Mutations at a nanobody interface with an arginine-rich ATPase surface

The target was an ATPase, possibly a single domain of it, and the binder was a nanobody of 115 residues. The chosen site posed a mixed chemical problem. Its helices displayed several arginines, with a few acidic residues set among them, while small apolar patches and a phenylalanine lay between the charges. A binder therefore had to cover the apolar patches without leaving charges unmatched or like charges opposed. No binding was measured: the structures and effects described here were all computed by a structure prediction model.

Target sequence: MTDPAPLPFLRTTPTPPESPWAPLGSLPLTVLVGVTGVGKSTALQALQEVRPGLRILPDRREVTDAVMIWPLAGGPVTDREQRFRLTAEYRAANPGGMAQALGSLQADTTHWGTSPVFDGLRGLDEVQYAAMTFPAWRFVALGAPDAVRVRRLLGRADAFDRVKGGAPASDVRSSLSAIPGVEAVFSSRELEELAALTAEGHSPAEIVAKARIVVSERRNYDPQAAEAFLRTLPGERALLLDTVALNPAEVAQAVRQWALQSTSPEAQE
Starting nanobody sequence: QVQLVESGGGLVQAGGSLRLSCAASGFTVSNYWMAWYRQAPGKEREWVAAIYPGGDSTKYADSVKGRFTISRDNAKNTVYLQMNSLKPEDTAVYYCYVFIGGEYWGQGTQVTVSA

Structure prediction before any mutation:
């Protein structure tokens, strides 16, 4: 065992692949595109229902570790600043970023089957690279407004909720304003609405924590730009779903229909 | 070390244009979310525009959409704010910003728009 970041049935070796191994970039792949809290789990469940034996690839962090971090550092790295430096070094030589890293992994085709799923890509540049470089990859993009994302990340946790003695709404509003970059994501009115979620029984600490997650992702990714690019692709390559306009059952149905139809519309050898 | 140095501010008549520059050192501008903020006298600092890593995606505050353009020149490691159709309400100190595990601000450059 010489791989310091083992990924089951995947490998990072520079040795040219031989059967049954092939680069993921050369294989059919379904890529979920979207930030946290847009409904990707609903889409994944729908795919699993119509593709028995569907396999899910290692997540974005695991791929980052195996392809970008460990080869340069010689082992695991938890320091956030060092991880940023190592991934920036990788991207300087590899402009496709995560898409290029994922596509370069060699996969055991006897394990992964015909179209495994990766969750997922997020940024415009990695989505463009994937679409242009890997013609067998297909995309399911899900979107929601950032305020809706915060509410979804809060979830239904209030079922076990104690009446919170936490900070009042005005203190929550101040804490939201302190989030770095928050003004680029939420208007002042939206921040007031988020702070008022305490009246619905949501914990002040959880409201701020979930908003911080959303803002942090929006500092790194512009999901609207990625969606706009994917909309230029044929419908068989990319499915785009507005998860406010569609409820979860409708999302699932759209994903199932797309997955079944797009694999054989002109099933001509 | 991370440094941001703004330039290009000045006095301009309403309807005029200015281009602000933010020269960055200690990091590569294309790898990070970067933004312009402004602060008018007696007011809180407000976000103006942002540019995303790994592409040319941009976002703008409603008050400046269609008039201001954020851009970057990766070869010069510099971010720009092109400000057109300037109004007296645009008078402020303009700050360049980057988030790299923490917030980093430039020193600011004064923009004054006379009626």
């Amino acid at each position: 065992m010489t791989d310091p970041a083992p990924l089951p049935f995947l490998r990072t070796t520079p040795t040219p692949p031989e059967s049954p191994w092939a680069p993921l970039g050369s294989l059919p792949l379904t890529v979920l595109v979207g930030v946290t809290g847009v409904g990707k789990s609903t889409a994944l469940q729908a795919l699993q229902e119509v593709r028995p034996g569907l396999r899910i690839l290692p997540d974005r962090r695991e791929v980052t570790d195996a392809v970008m971090i460990w080869p340069l550092a010689g082992g695991p790295v938890t320091d956030r600043e060092q991880r940023f430096r190592l991934t920036a070094e990788y991207r300087a030589a590899n402009p496709g970023g995560m898409a290029q890293a994922l596509g370069s992994l060699q996969a055991d085709t006897t394990h992964w089957g015909t179209s495994p799923v990766f969750d997922g890509l997020r940024g415009l540049d990695e989505v463009q690279y994937a679409a242009m470089t890997f013609p067998a990859w297909r995309f399911v993009a899900l979107g929601a407004p950032d305020a809706v994302r915060v509410r979804r990340l809060l979830g239904r946790a209030d079922a076990f909720d104690r009446v919170k003695g936490g900070a009042p709404a005005s203190d929550v509003r101040s804490s939201l304003s302190a989030i770095p970059g928050v003004e680029a994501v939420f208007s002042s009115r939206e921040l007031e609405e988020l702070a008022a979620l305490t009246a619905e029984g949501h914990s002040p600490a959880e409201i701020v924590a979930k908003a911080r997650i959303v803002v942090s992702e929006r500092r790194n990714y512009d999901p609207q730009a990625a969606e706009a690019f994917l909309r230029t692709l044929p419908g068989e390559r990319a499915l785009l779903l507005d998860t406010v306009a569609l409820n979860p059952a409708e999302v699932a149905q759209a994903v199932r229909q797309w997955a079944l139809q797009s694999t054989s519309p002109e099933a001509q050898e | 070390q991370v440094q941001l140095v703004e330039s290009g501010g000045g006095l301009v008549q309403a309807g005029g244009s200015l281009r602000l520059s933010c020269a960055a050192s200690g990091f590569t501008v294309s790898n990070y979310w970067m933004a312009w903020y402004r602060q008018a006298p007696g007011k809180e600092r407000e976000w103006v525009a942002a540019i995303y890593p790994g592409g040319d995606s941009t976002k703008y505050a409603d008050s400046v959409k269609g008039r201001f353009t954020i851009s970057r020149d990766n070869a010069k490691n510099t971010v720009y704010l092109q400000m057109n159709s300037l109004k007296p309400e645009d008078t402020a100190v303009y700050y360049c910003y980057v988030f790299i595990g923490g917030e980093y601000w430039g020193q600011g450059t004064q923009v004054t728009v006379s009626a």

Residues were numbered sequentially along each chain, not by an antibody scheme. In the starting design, binder Trp33 (CDR1) lay against target Gly181, Ala184 and Arg219, and binder Trp47 (framework) covered Glu183 and Ala184. In CDR2, Pro53 touched Asn220, Ser57 hydrogen-bonded to Asp222, and Lys59 formed a salt bridge with Asp222 despite having Arg218 nearby. In CDR3, Phe99 contacted Pro180 and Arg219, and Glu103 rested on Pro180. This was the first current lead.

1. Tyr52His + Thr58Ser, both in CDR2. When these mutations were applied to the binder, predicted binding went down sharply, and the lead was kept. Tyr52 had hydrogen-bonded to the backbone of target Arg218 and packed against Tyr221 and Asp222; Thr58 made only marginal contact with Asp222. The model placed the variant without confidence, so no new contacts could be read. Loss of the larger tyrosine ring may have mattered, but the pair was not separated.

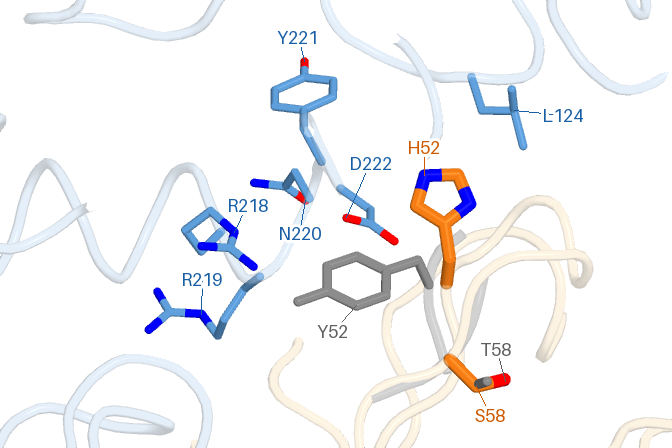
Tyr52His + Thr58Ser laid onto the earlier design's pose, with the old side chains gray, the new ones orange and target residues including Arg218, Tyr221 and Asp222 blue. Here and below, any dashes link polar atoms that lie close in one sampled model; the text follows the consensus of the predictions, so the two can differ.

2. Pro53Arg (CDR2) + Phe99Tyr (CDR3). Predicted binding change for the pair: an increase, and this design became the current lead. Pro53 had touched only Asn220. Arg53 formed a salt bridge with target Asp125, hydrogen-bonded to the backbone of Asn220 and packed on Arg91, despite the like charge. Tyr99 kept Arg219 and exchanged Pro180 for Phe84. The Lys59 salt bridge to Asp222 was lost, while the backbone of Gly26 gained a hydrogen bond to Arg85. The new charge pairing probably helped, though the two mutations were not tested apart.

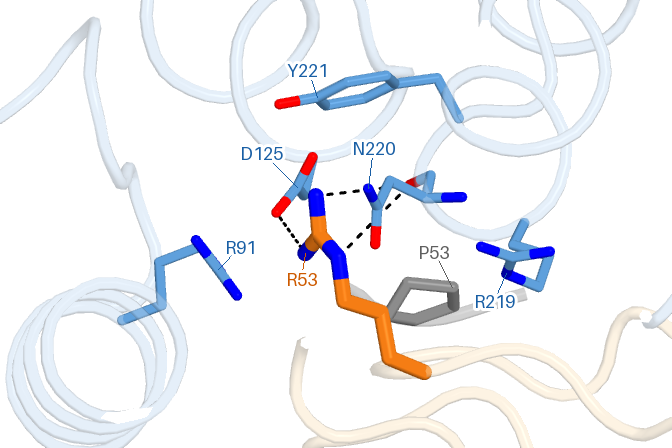
Pro53Arg beside target residues Arg91, Asp125 and Asn220.

3. Gly26Trp (CDR1) + Lys59Phe (CDR2). With both mutations made, recognition of the target was predicted to deteriorate severely, and the lead stood. Gly26 had offered its backbone to Arg85, and Lys59 had sat near the like-charged Arg218. Removing that lysine might have seemed a relief, yet the binding pose was lost. A bulky tryptophan in place of glycine may have been disruptive, but the contacts did not settle which mutation was responsible.

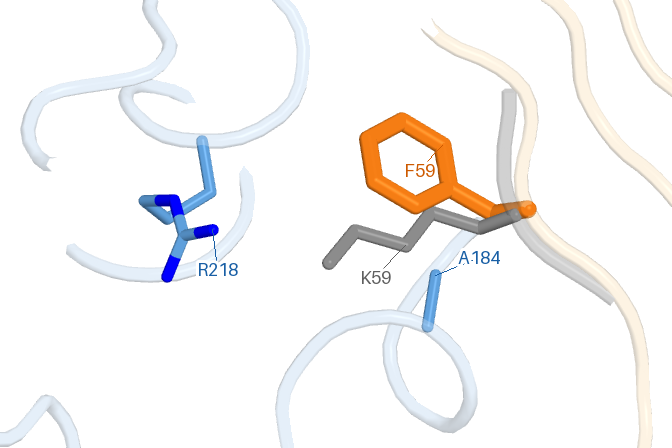
Lys59Phe laid onto the earlier design's pose, near target Ala184 and Arg218.

4. Ile100Lys + Glu103Tyr, both in CDR3. When these were applied to the lead, predicted binding went down by a large margin, and the lead was retained. Ile100 had packed on target Arg85, and Glu103 on Pro180. No dependable contacts replaced them. The pair exchanged an apolar residue for a positive charge and removed a negative one, a plausible handicap beside so many arginines.

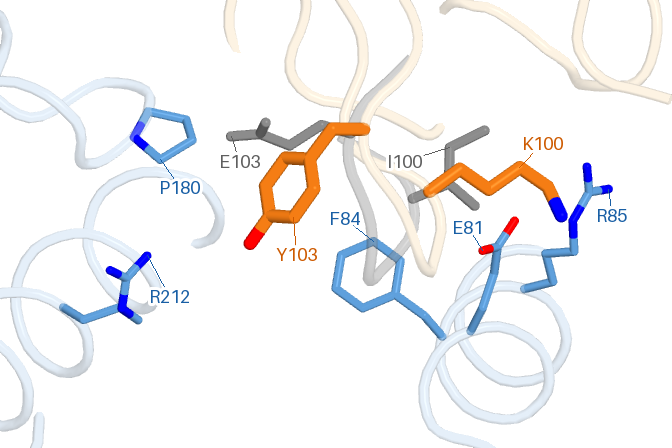
Ile100Lys + Glu103Tyr laid onto the earlier design's pose, with target Glu81, Arg85 and Pro180 among the residues drawn.

5. Arg53Gly (CDR2) + Gly101Ile (CDR3). Predicted binding change: a large decrease, so the lead was unchanged. Arg53 had supplied the salt bridge to Asp125 and the hydrogen bond to the backbone of Asn220; glycine has no side chain with which to make either. Gly101 had only grazed Arg80, Glu81 and Phe84, and the effect of isoleucine there could not be isolated.

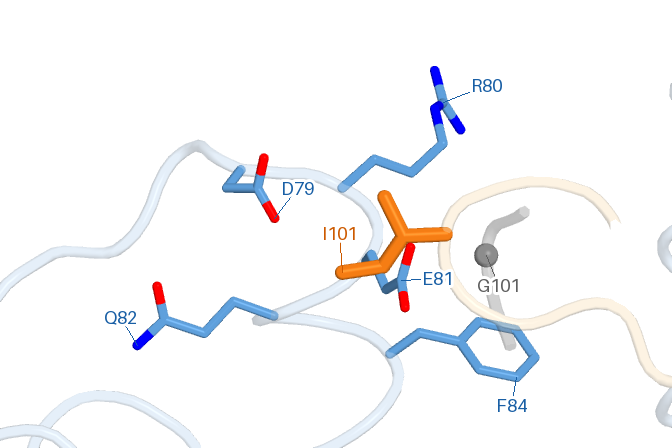
Gly101Ile laid onto the earlier design's pose, near target Arg80, Glu81 and Phe84.

6. Arg53Asp (CDR2). With this single mutation made, recognition was predicted to deteriorate severely, and the lead remained. The salt bridge to target Asp125 could not survive, since aspartate carries the same charge as its former partner. That repulsion probably contributed, although Arg91 lay close enough that some compensation might have been imagined.

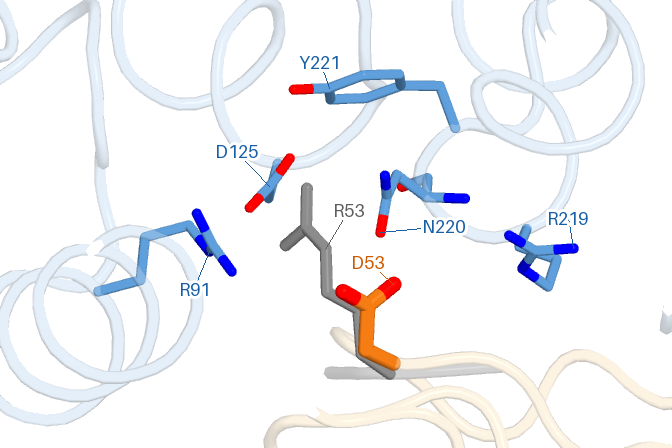
Arg53Asp laid onto the earlier design's pose, with target Arg91, Asp125 and Asn220 among the residues drawn.

7. Tyr52Glu (CDR2) + Tyr104His (CDR3). When the pair was applied, predicted binding fell far below that of the lead, which was kept. In the lead, Tyr52 packed on target Arg219, and Tyr104 both packed on and hydrogen-bonded to Glu81. Glutamate might have been expected to suit an arginine, but the interface was not recovered with any confidence. Two aromatic contacts had been given up together, and their shares could not be told apart.

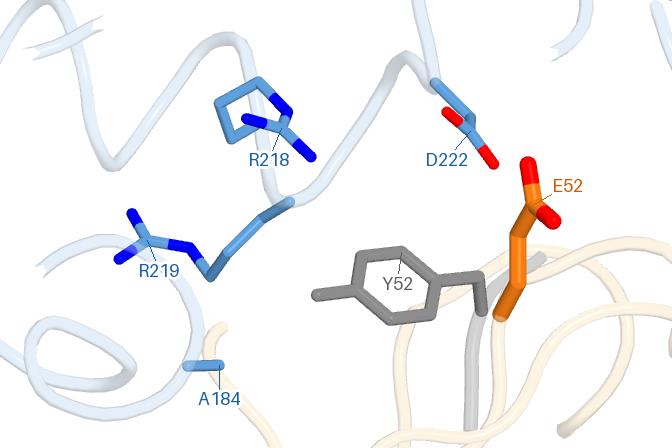
Tyr52Glu laid onto the earlier design's pose, near target Arg218, Arg219 and Asp222.

8. Tyr99Asn (CDR3). Predicted binding change: a large decrease, and the lead stood. Tyr99 had packed on target Phe84 and Arg219. Asparagine is smaller and has no aromatic ring, so it probably could not cover the same surface; the model gave no reliable placement for the variant.

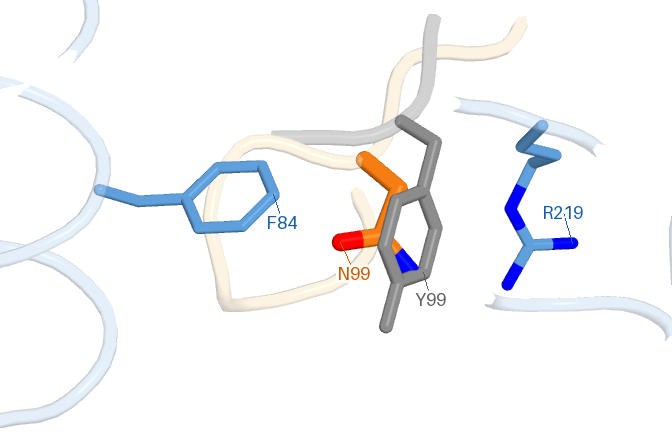
Tyr99Asn beside target Phe84 and Arg219.

9. Tyr104Lys (CDR3). With this mutation made, recognition was predicted to deteriorate, though less drastically than in the preceding design, and the lead was kept. Lysine carried the charge opposite to target Glu81 but held no steady contact with it, whereas tyrosine had both packed and hydrogen-bonded there. Elsewhere, the Gly26 backbone hydrogen bond to Arg85 disappeared, Trp33 left Gly181, and Tyr52 shifted from Arg219 to Asp222. Opposite charge alone evidently did not replace the aromatic contact in the model.

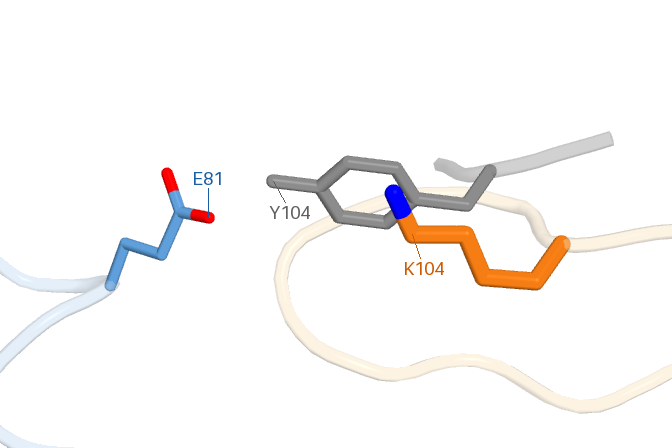
Tyr104Lys beside target Glu81.

10. Asn31Trp + Trp33Glu, both in CDR1. When these were applied, predicted binding dropped steeply, and the lead was retained. Asn31 had packed on target Ala88, and Trp33 on Gly181 and Arg219. The variant had no trustworthy pose. Glutamate could in principle pair with Arg219, but it would not replace the broad apolar surface of tryptophan, which may explain part of the loss.

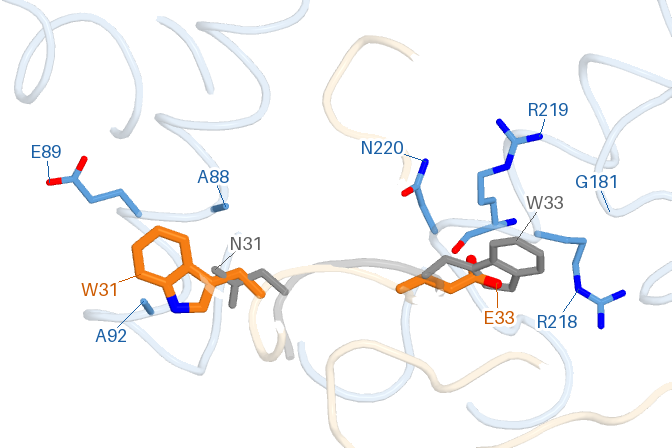
Asn31Trp + Trp33Glu, with target Ala88, Gly181 and Arg219 among the residues drawn.

11. Ile100Leu (CDR3). Predicted binding change: essentially none, and the lead stayed in place. Isoleucine had packed on target Arg85; leucine made only slight contact with Glu81, Phe84 and Arg85. Tyr99 gained a hydrogen bond to Arg80. The two side chains are similar in size and polarity, which fits the flat result.

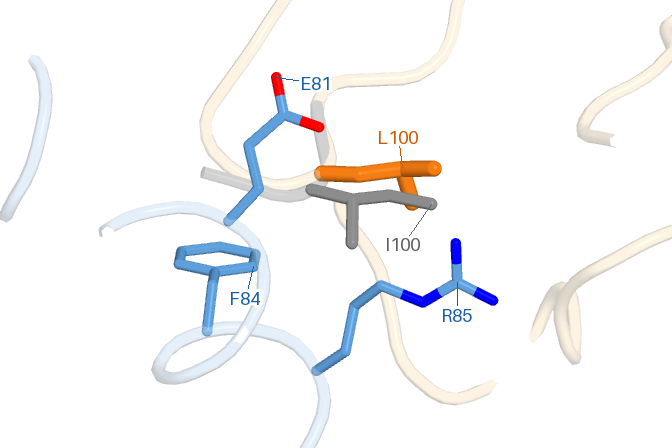
Ile100Leu beside target Glu81, Phe84 and Arg85.

12. Tyr32Asp (CDR1) + Lys59Phe (CDR2). With both made, recognition was predicted to deteriorate severely, leaving the lead unchanged. Tyr32 had packed on target Phe84 and Ala88, an apolar pairing to which a charged aspartate is poorly suited. Lys59Phe had now accompanied two failures of the predicted pose, each time with a partner, so its own effect remained unknown.

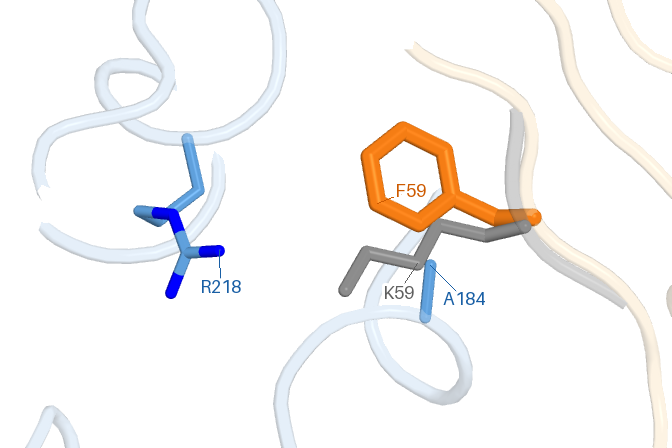
Lys59Phe laid onto the earlier design's pose, near target Ala184 and Arg218.

13. Trp33Tyr (CDR1) + Tyr99Asp (CDR3). When the pair was applied, predicted binding stayed flat, and the lead was kept. Tyr33 held target Arg219 but lost Gly181. Asp99 gave up Phe84 and formed a salt bridge with Arg219, which Glu103 also joined. Tyr37 gained Pro180, and Ile100 moved from Arg85 to Glu81. The added charge pairing may have offset the lost aromatic packing.

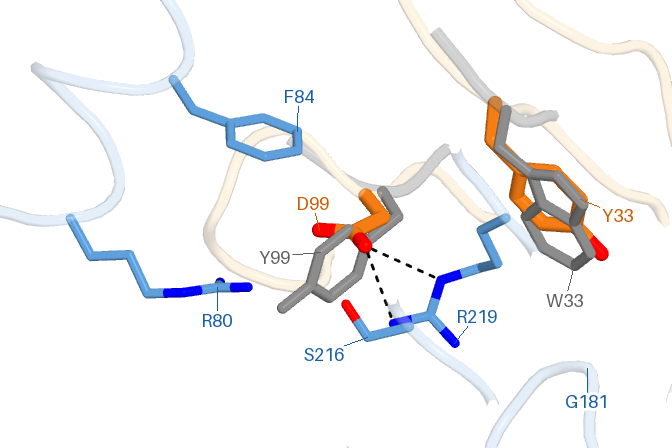
Trp33Tyr + Tyr99Asp, with target Phe84, Gly181 and Arg219 among the residues drawn.

14. Tyr32Val (CDR1) + Tyr97Arg (CDR3). Predicted binding change: a large decrease, and the lead remained. Tyr32 had packed on target Phe84 and Ala88, and Tyr97 on Pro180. Valine is apolar but smaller and not aromatic, while Arg97 added positive charge to an arginine-rich site. Either could have been harmful; the design did not distinguish them.

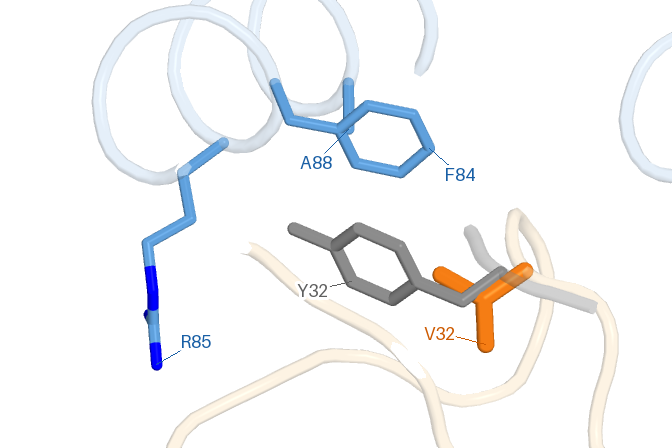
Tyr32Val laid onto the earlier design's pose, near target Phe84, Arg85 and Ala88.

15. Tyr104Phe (CDR3). With this mutation made, recognition was predicted to continue unaltered, and the lead was not replaced. Phenylalanine lost the hydrogen bond to target Glu81, having no hydroxyl, but still packed on that residue. The ring therefore appeared to matter more here than the hydroxyl.

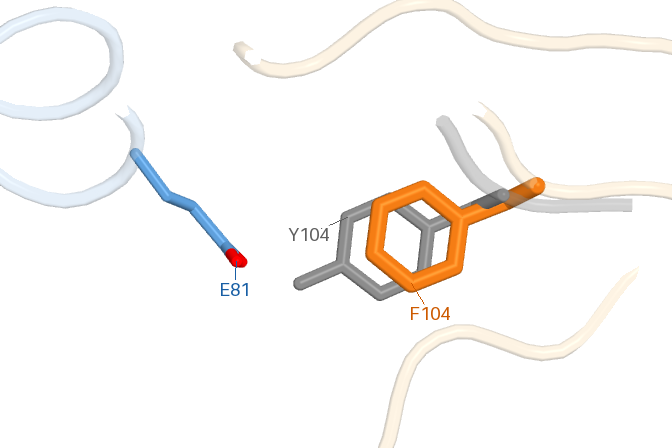
Tyr104Phe beside target Glu81.

16. Tyr52Trp (CDR2) + Ile100Thr (CDR3). When these were applied, predicted binding went up by a large margin, and the design became the current lead. Tyr52 had packed only on target Arg219; Trp52 covered Ala184 as well and hydrogen-bonded to the backbone of Arg218. Thr100 kept its packing on Arg85 and added a hydrogen bond to Glu81. Tyr32 also reached Arg85, Arg53 gained a hydrogen bond to Asn220, and Tyr97 gained one to Arg219. Greater aromatic coverage and added polar pairing were both plausible causes, and the credit could not be divided.

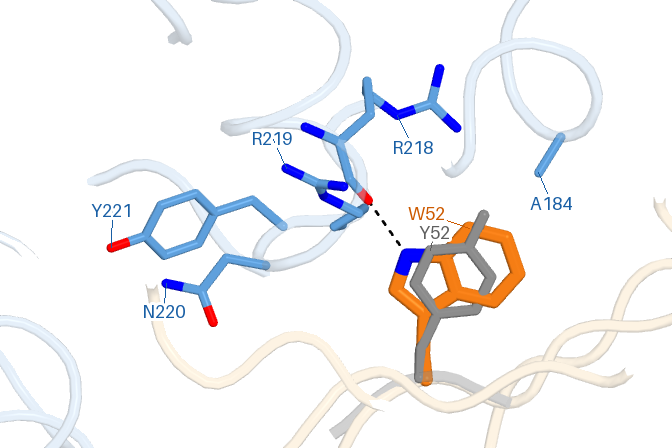
Tyr52Trp beside target Ala184, Arg218 and Arg219, among other residues drawn.

17. Glu103Asp (CDR3). Predicted binding change: an increase, and this design became the current lead. Glu103 had packed on target Pro180; Asp103 instead formed a salt bridge with Arg219. The charge was unchanged and the side chain only slightly shorter, so the gain probably came from pairing that charge with the arginine.

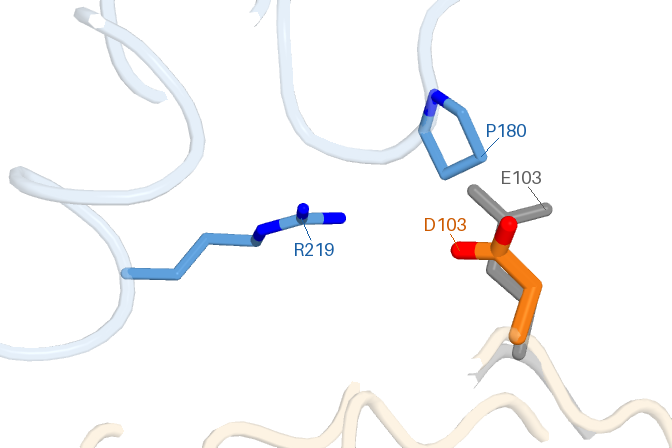
Glu103Asp beside target Pro180 and Arg219.

The last design was the best overall, with predicted binding far stronger than that of the starting design. It carried Tyr52Trp, Pro53Arg, Phe99Tyr, Ile100Thr and Glu103Asp.

Final nanobody sequence: QVQLVESGGGLVQAGGSLRLSCAASGFTVSNYWMAWYRQAPGKEREWVAAIWRGGDSTKYADSVKGRFTISRDNAKNTVYLQMNSLKPEDTAVYYCYVYTGGDYWGQGTQVTVSA

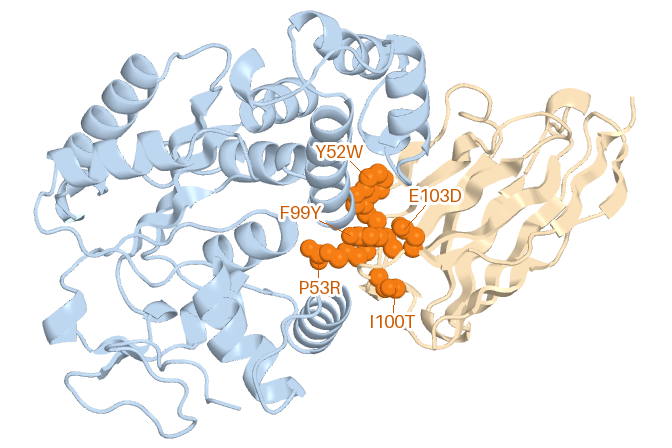
The whole final complex, with the target pale blue, the binder pale orange and the side chains that differ from the start shown as orange spheres.

Taken together, the predictions favored a binder that set aromatic side chains around Arg219 and the neighboring apolar patches, and placed charges only where a partner was waiting. Position 53 called for arginine, which paired with target Asp125; aspartate alone was predicted to be severely damaging there. Position 103 favored a short acid facing Arg219. Position 104 needed an aromatic ring against Glu81, with or without a hydroxyl, and lysine was a poor substitute.

Position 99 suited tyrosine, not asparagine; aspartate was tolerated, but only alongside Trp33Tyr. Position 52 appeared to favor tryptophan and position 100 threonine, though these were tested together, and leucine at 100 merely matched isoleucine. Tyr32 and Trp33 supplied aromatic packing in CDR1. Both replacements of Tyr32 accompanied a lost pose, but always with a second mutation. Lys59 was also best left alone on present evidence, since phenylalanine appeared only in failed pairs; in the final model the lysine hydrogen-bonded to the backbone of Ala184. The changes to avoid were extra positive charge facing the arginines, acids facing Asp125, and the loss of aromatic surface without a compensating contact.